The starting design was a 126-residue nanobody set against a mostly helical surface of a nucleic acid-binding protein from Streptomyces. All structures and binding outcomes here were predicted by computer, not measured.

Target: MATTYDFPSDLLAGQEELHQVRAELSALLKRLPWSVEPLDGFSDENGWRKVERPASPGWSADEQAEVEKLRRRERELAVFVSTHRYWSEITGPDQVTARSELKRAHEDPARKTPPGNT

Starting nanobody: EVQLQASGGGLVQAGGSLRLSCAASGRTDDIFVMAWFRQAPGKEREFVTAILRLINFTSYTDSVKGRFTISRDNAKNTVYLEMNSLKPEDTAVYYCATSLTPSVSDYYRPGGLDYWGQGTQVTVSS

Predicted complex (target, then binder):
């Protein structure tokens, strides 16, 4: 990283929250059945296609609501970060680098800013 | 549509304290930011403080940092501004403002806020 960008503190806080929501969503999805709807398992052993699928109990209403809540929050945070006015202050070639550096800002101890104000 | 009602202004001696309230009604679940601005006589409206809904973040203009505290009561859809150690230069009409749009929020400028309260007068005497 040849250039250090001075990210606004609200942008840093938003990116950190986005990382957290994505991790939470990923962990939740790994625990859930492969399909949202309940599905019987089947195998087509006598057909033209060999298709096997295990049964899935589907997702409960609470599980569906939790995933929907996290996806909505992820979308809102992603929009907040990607459309922040700071990007209008960065000229074209530097934007790719700056956006990439923001995504990794949580890995840099010198950049970590607690939630809250200055 | 959101409606904002600011209250709590008044006359106070220098060094005193006031607490302003901004109650929101309407589409309050969509609120992205609640901000306080102030306008002194003959001056442009200026940013004082903001609190964001989507992330746990507050911001203050330098002249009020350490003296003013913004806080939020989600159950009442109300934001408070506690003003301590008040100075004559804090005399202004205080406006609360909000935006429902996270994508273009420039909440440090009046043009970045979509909905405004009527304002409440704060007067600090010497």
């Amino acid at each position: 990283m040849a250039t250090t960008y001075d990210f606004p503190s609200d942008l840093l806080a938003g990116q950190e929250e986005l990382h957290q929501v994505r991790a939470e969503l990923s962990a939740l999805l790994k625990r859930l059945p492969w399909s949202v709807e309940p599905l019987d398992g089947f195998s087509d052993e006598n057909g033209w296609r060999k298709v096997e699928r295990p049964a899935s109990p589907g997702w409960s209403a609470d599980e569906q609501a939790e995933v929907e809540k996290l996806r909505r929050r992820e979308r809102e945070l992603a929009v907040f970060v990607s459309t922040h006015r700071y990007w209008s202050e960065i000229t074209g070639p530097d934007q790719v680098t700056a956006r990439s550096e923001l995504k990794r800002a949580h890995e840099d101890p010198a950049r970590k800013t607690p939630p809250g104000n200055t | 549509e959101v409606q904002l009602q600011a209250s709590g202004g008044g006359l106070v001696q220098a060094g005193g304290s006031l607490r302003l309230s901004c109650a929101a009604s309407g589409r309050t679940d969509d609120i992205f930011v609640m901000a306080w601005f102030r306008q002194a006589p003959g001056k442009e409206r200026e940013f004082v403080t903001a609190i964001l809904r989507l992330i746990n973040f507050t911001s203050y203009t330098d002249s009020v940092k350490g003296r003013f505290t913004i806080s939020r009561d989600n159950a009442k859809n109300t934001v408070y501004l506690e003003m301590n150690s008040l100075k004559p230069e804090d005399t202004a009409v205080y406006y609360c403002a909000t935006s429902l749009t996270p994508s273009v929020s420039d909440y440090y400028r009046p043009g970045g806020l979509d909905y405004w309260g009527q304002g409440t007068q704060v007067t600090v005497s010497s």

Numbering is sequential along each chain, not by an antibody scheme. The binder's F32 (CDR1) and L52 (CDR2) rested on target F80. Further along CDR2, L54 met target R73, E76 and L77, while I55 and F57 covered the target helix from S9 to E17. In CDR3, D106 formed a salt bridge with target R85, and Y107 a hydrogen bond with target D10.

## Candidate 1

The first change was F to I at position 57, where the ring lay against target S9, D10 and G116. The modelled interaction got weaker. No reliable pose emerged, but a flat ring may cover this patch better than a branched side chain.

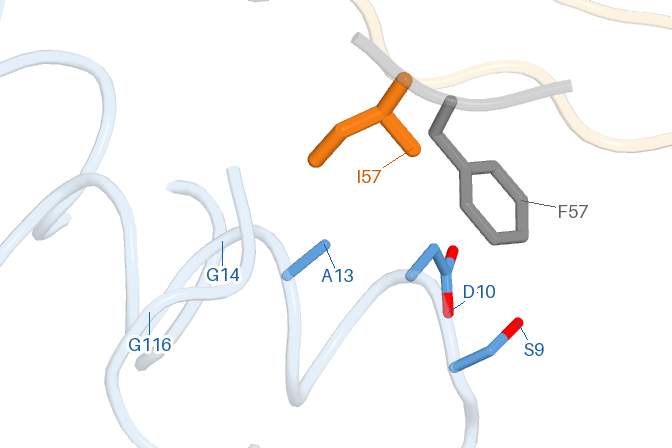
F to I at position 57 near target S9, D10 and G116, with the old side chain gray, the new one orange and target residues blue. Each close-up shows one of several predicted models, with close polar atoms joined by dashes; the discussion ignores those that don't recur across predictions.

## Candidate 2

Y to E at position 108 replaced a CDR3 residue with no steady target contact. This was expected to help, and it became the baseline. The glutamate made no steady contact either, so the contacts left the gain unexplained.

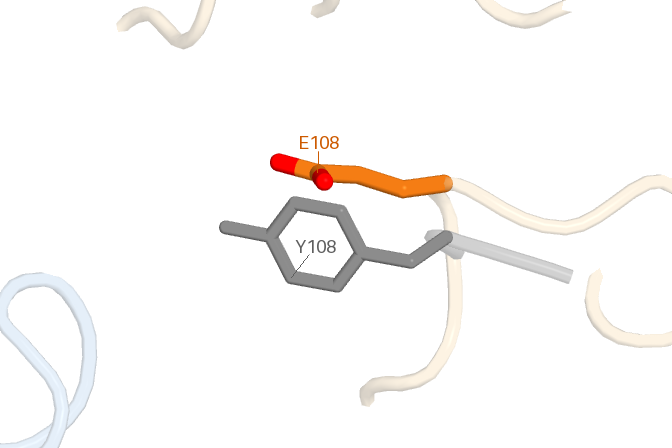
Y to E at position 108, with no target residue close enough to draw.

## Candidate 3

This candidate combined I to H at position 55, P to I at position 102 and S to Y at position 105. I55 had touched target A13, G14, E17 and F80, P102 target F80, and S105 target H84 and the R85 backbone. The modelled interaction became far weaker. The pose was uncertain, and no single change could be blamed.

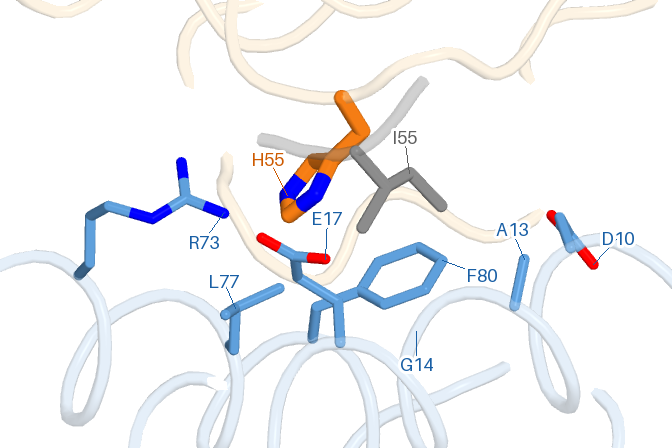
I to H at position 55, overlaid on the baseline pose near target A13, G14, E17 and F80.

## Candidate 4

I to L at position 51 came with I to L at position 55. Only I55 had steady contacts, with target A13, G14, E17 and F80. Predicted binding stayed about the same, and neither change was kept. L55 met target G14, L77 and F80, and F57 gained target A13, suggesting an even trade in packing.

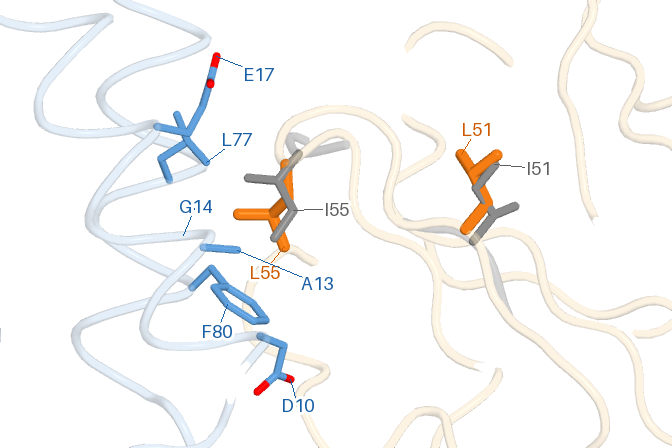
I to L at positions 55 and 51, with target G14, L77 and F80.

## Candidate 5

R to N at position 53 removed a CDR2 arginine that paired with target E76 but sat near the like-charged target R72. The change was expected to hurt badly. Without a dependable pose, it was unclear whether the lost charge or an altered loop shape mattered.

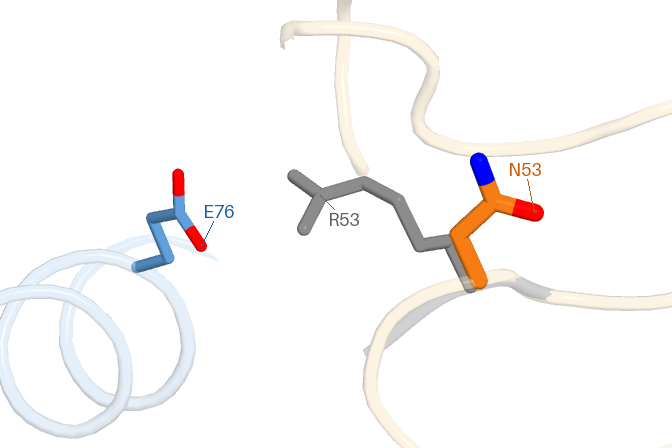
R to N at position 53, overlaid on the baseline pose beside target E76.

## Candidate 6

CDR2 received R to F at position 53, L to Y at position 54 and F to R at position 57. R53 had paired with target E76, L54 had met target R73, E76 and L77, and F57 target S9 and D10. A much weaker modelled interaction followed, with no settled pose. Two new rings may have crowded the loop, though the changes were not separated.

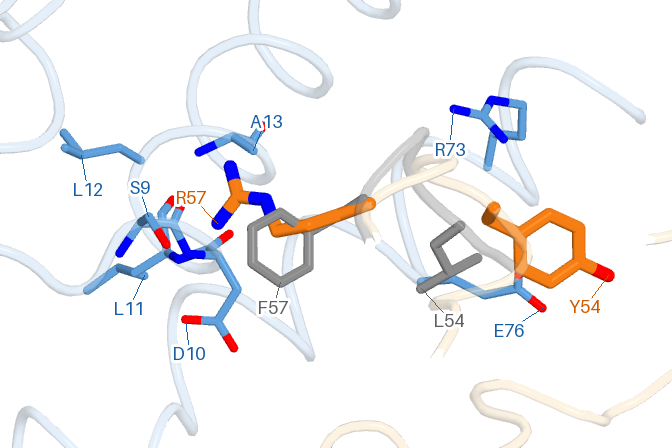
L to Y at position 54 and F to R at position 57, overlaid on the baseline pose near target S9, D10, R73 and E76.

## Candidate 7

F to R at position 57 was paired with D to W at position 106, replacing the ring on target S9 and D10 and the acid beside target R85. Together they were expected to hurt greatly. The binder could not be placed reliably, and losing either the ring or the acid could have contributed.

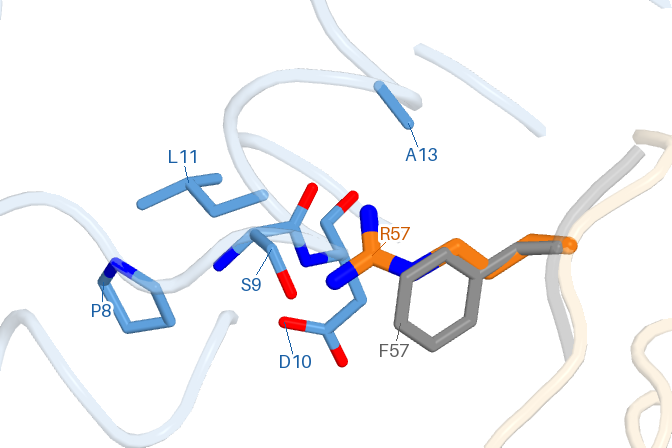
F to R at position 57, overlaid on the baseline pose near target S9, D10 and A13.

## Candidate 8

The changes were D to N at position 30, R to H at position 53 and R to D at position 109. D30 and R53 had formed salt bridges with target R72 and E76 respectively, while R109 had no steady partner. The modelled interaction weakened. The binder took a different pose, with N30 against the target's F42 and R53 and neither other new residue in steady contact. Losing both bridges may have loosened the original placement.

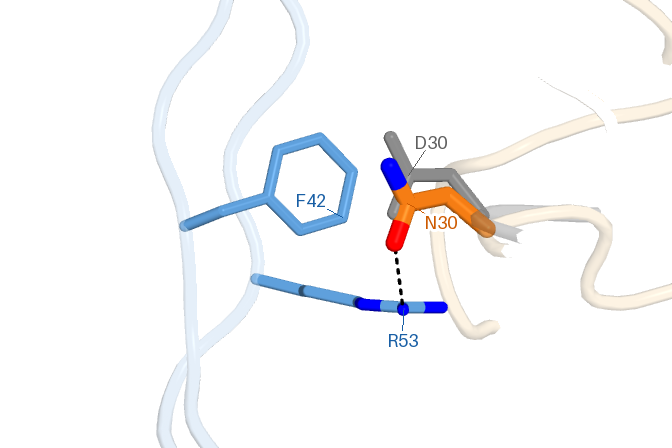
D to N at position 30 near target F42 and R53, with the old binder overlaid on the new pose.

## Candidate 9

S to F at position 103 enlarged a CDR3 residue that only grazed target T83. The modelled interaction got far weaker, and no clear pose remained. There was probably too little room for a ring so near the target helix.

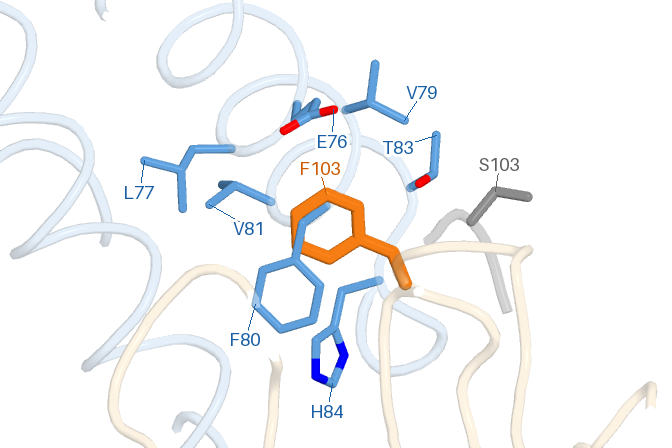
S to F at position 103, overlaid on the baseline pose near target V79, F80 and T83.

## Candidate 10

This candidate carried F to Y at position 32, L to V at position 54 and S to N at position 105. F32 had touched target F80, L54 target R73, E76 and L77, and S105 target H84 and R85. The set was expected to hurt. In a shifted pose, Y32 kept target F80, V54 traded target L77 for F80, and N105 had no steady contact. The lost hydrogen bond to the target R85 backbone was one possible cause.

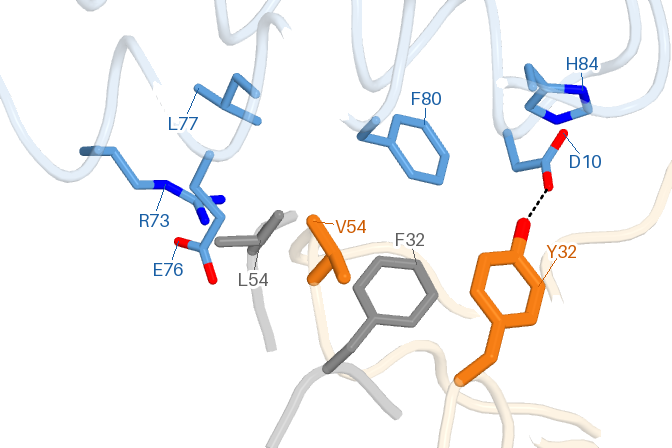
L to V at position 54 and F to Y at position 32, with target R73, E76, L77 and F80.

## Candidate 11

R to P at position 53 came with I to L at position 55 and G to A at position 112. R53 had lain by target E76 and R72, and I55 on target A13, G14, E17 and F80, while G112 had no steady contact. The modelled interaction got much stronger, and all three entered the baseline.

L55 settled against target G14, L77 and F80, while P53 and A112 made no steady contact. F57 gained target A13, and S105 target F80. L54 exchanged its hydrogen bond to target R73 for packing, and D106 lost its salt bridge. Proline may have stiffened CDR2 while removing repulsion from target R72, but its contribution was not isolated.

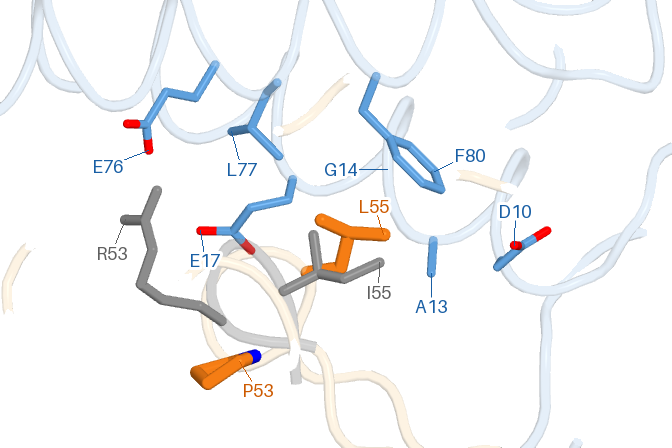
I to L at position 55 and R to P at position 53, with target G14, E76, L77 and F80.

## Candidate 12

V to F at position 104 altered a CDR3 residue that just brushed target F80. It was expected to hurt. The ring found no steady contact, so it apparently added bulk without useful packing.

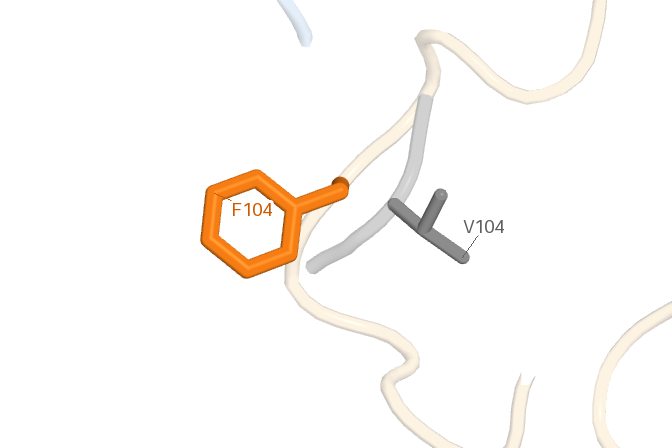
V to F at position 104, with no target residue near enough to show.

## Candidate 13

D to T at position 29 was combined with L to A at position 54. D29, in CDR1, had scarcely reached target R72, while L54 lay against target R73, E76 and L77. The modelled interaction strengthened, making this the baseline.

T29 and A54 made backbone hydrogen bonds to target R72 and R73 respectively, and A54 still touched target L77. F32 gained target E76, L55 target D10, and Y107 target F80. The smaller alanine may have let the loops sit closer, although the threonine could equally have mattered.

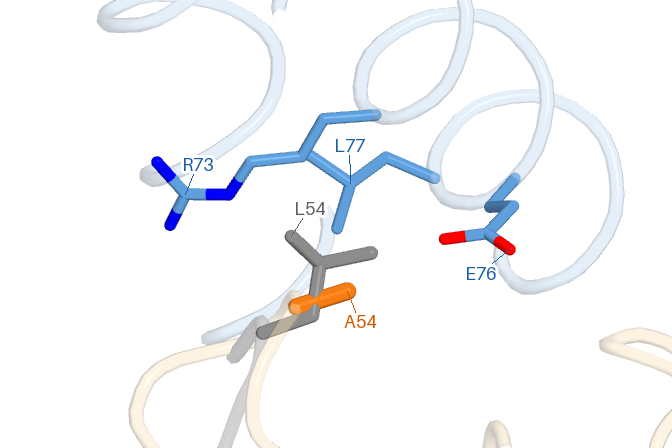
L to A at position 54, with target R73, E76 and L77.

## Candidate 14

S to P at position 103 replaced a serine in light contact with target V79 and T83. This was expected to hurt severely. No trustworthy pose was found. Proline restricts the backbone, so this result and the earlier phenylalanine suggested a need for something small and flexible.

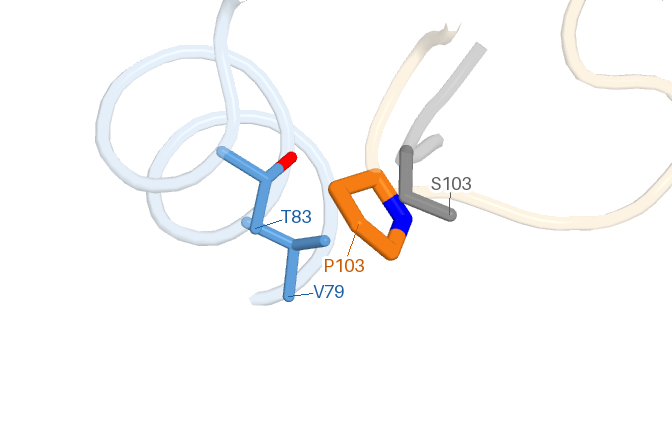
S to P at position 103, overlaid on the baseline pose beside target V79 and T83.

## Candidate 15

D to N at position 106 neutralized a residue that by now only skimmed target R85. The modelled interaction became much weaker, leaving the pose unresolved. So slight a contact did not explain this, though the charge may have attracted target R85 at a distance or supported the shape of CDR3.

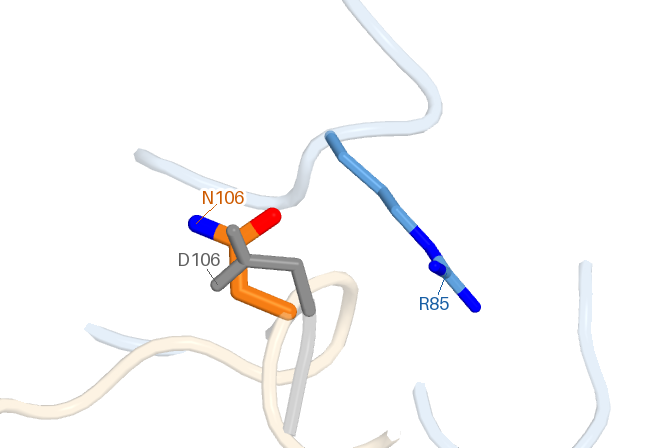
D to N at position 106, overlaid on the baseline pose beside target R85.

## Candidate 16

D to E at position 30 lengthened the acid that paired with target R72. The result was a far weaker modelled interaction. The pose shifted, E30 had no steady contact, and Y107 lost target F80. The salt bridge seemed to depend on reach as well as charge.

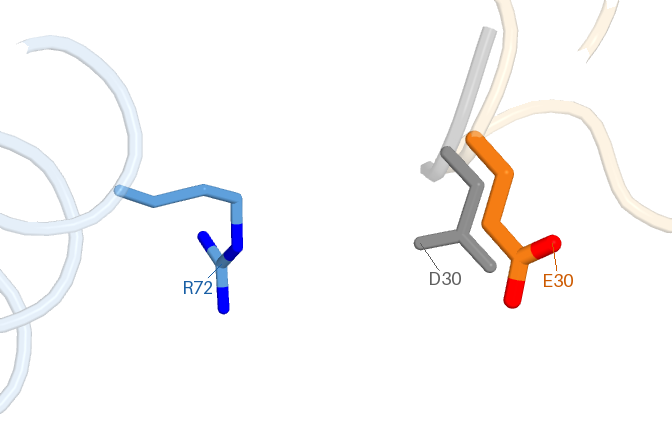
D to E at position 30, with target R72.

## Candidate 17

L to I at position 55 joined S to N at position 105 and E to T at position 108. L55 had touched target D10, G14, L77 and F80, and S105 target F80, H84 and R85, while E108 by now formed a salt bridge with target R85. The combination was expected to hurt considerably. No firm pose emerged, perhaps because three contact points were disturbed at once.

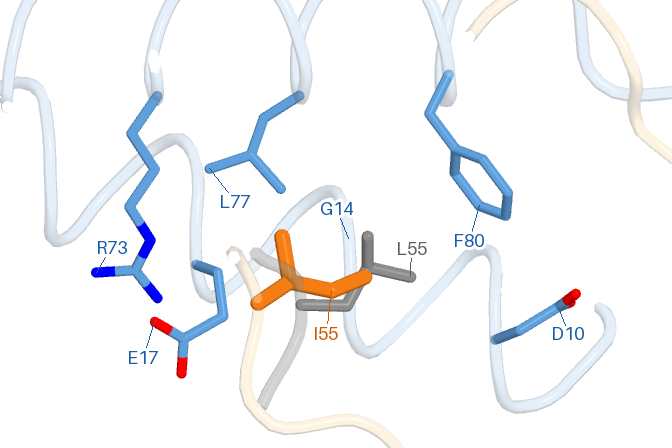
L to I at position 55, overlaid on the baseline pose near target D10, G14, L77 and F80.

## Candidate 18

L to R at position 55 was tried with S to N at position 105. The leucine had sat among target D10, G14, L77 and F80, and the serine by target F80, H84 and R85. The modelled interaction weakened sharply, with no reliable placement. Arginine probably suited this largely nonpolar site poorly, but the asparagine may also have contributed.

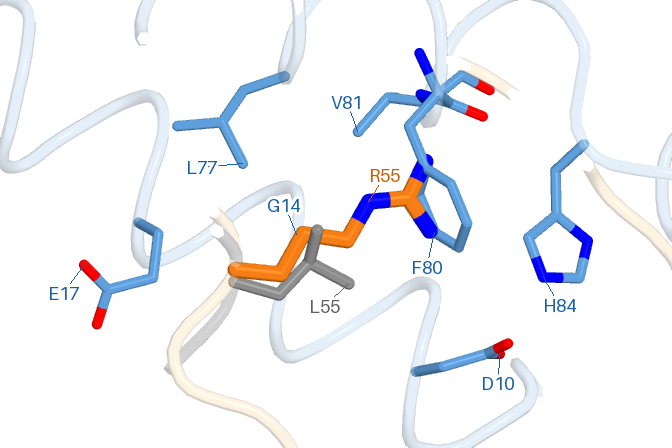
L to R at position 55, overlaid on the baseline pose near target D10, G14, L77 and F80.

## What the predictions favored

Candidate 13 was the best design, with far stronger predicted binding than the start. It carried the new residues T29, P53, A54, L55, E108 and A112.

Final nanobody: EVQLQASGGGLVQAGGSLRLSCAASGRTTDIFVMAWFRQAPGKEREFVTAILPALNFTSYTDSVKGRFTISRDNAKNTVYLEMNSLKPEDTAVYYCATSLTPSVSDYERPGALDYWGQGTQVTVSS

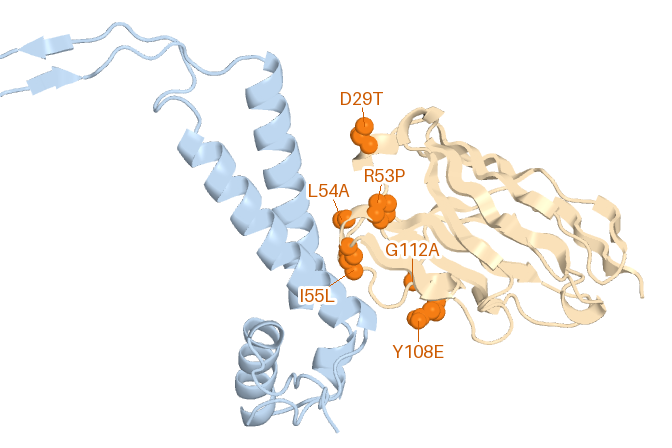
The final complex, with the target pale blue, the binder pale orange and side chains that differ from the start as orange spheres.

The predictions favored a nonpolar core around target F80, built from binder F32, L52, L55 and Y107, with an aromatic ring at binder position 57 over target S9, D10 and A13. In CDR2, proline at 53, a small residue at 54 and leucine at 55 did well, though each arrived alongside other changes.

Around that core, they favored short polar side chains and well-placed acids: binder T29 and D30 at target R72, and binder S105, D106 and E108 near target R85. They argued against lengthening binder D30, neutralizing D106, removing the ring at 57, adding a ring at 103 or 104, or putting proline at 103. Asparagine at binder position 53 also weakened predicted binding, as did every combination that enlarged S105 or put histidine or arginine at 55.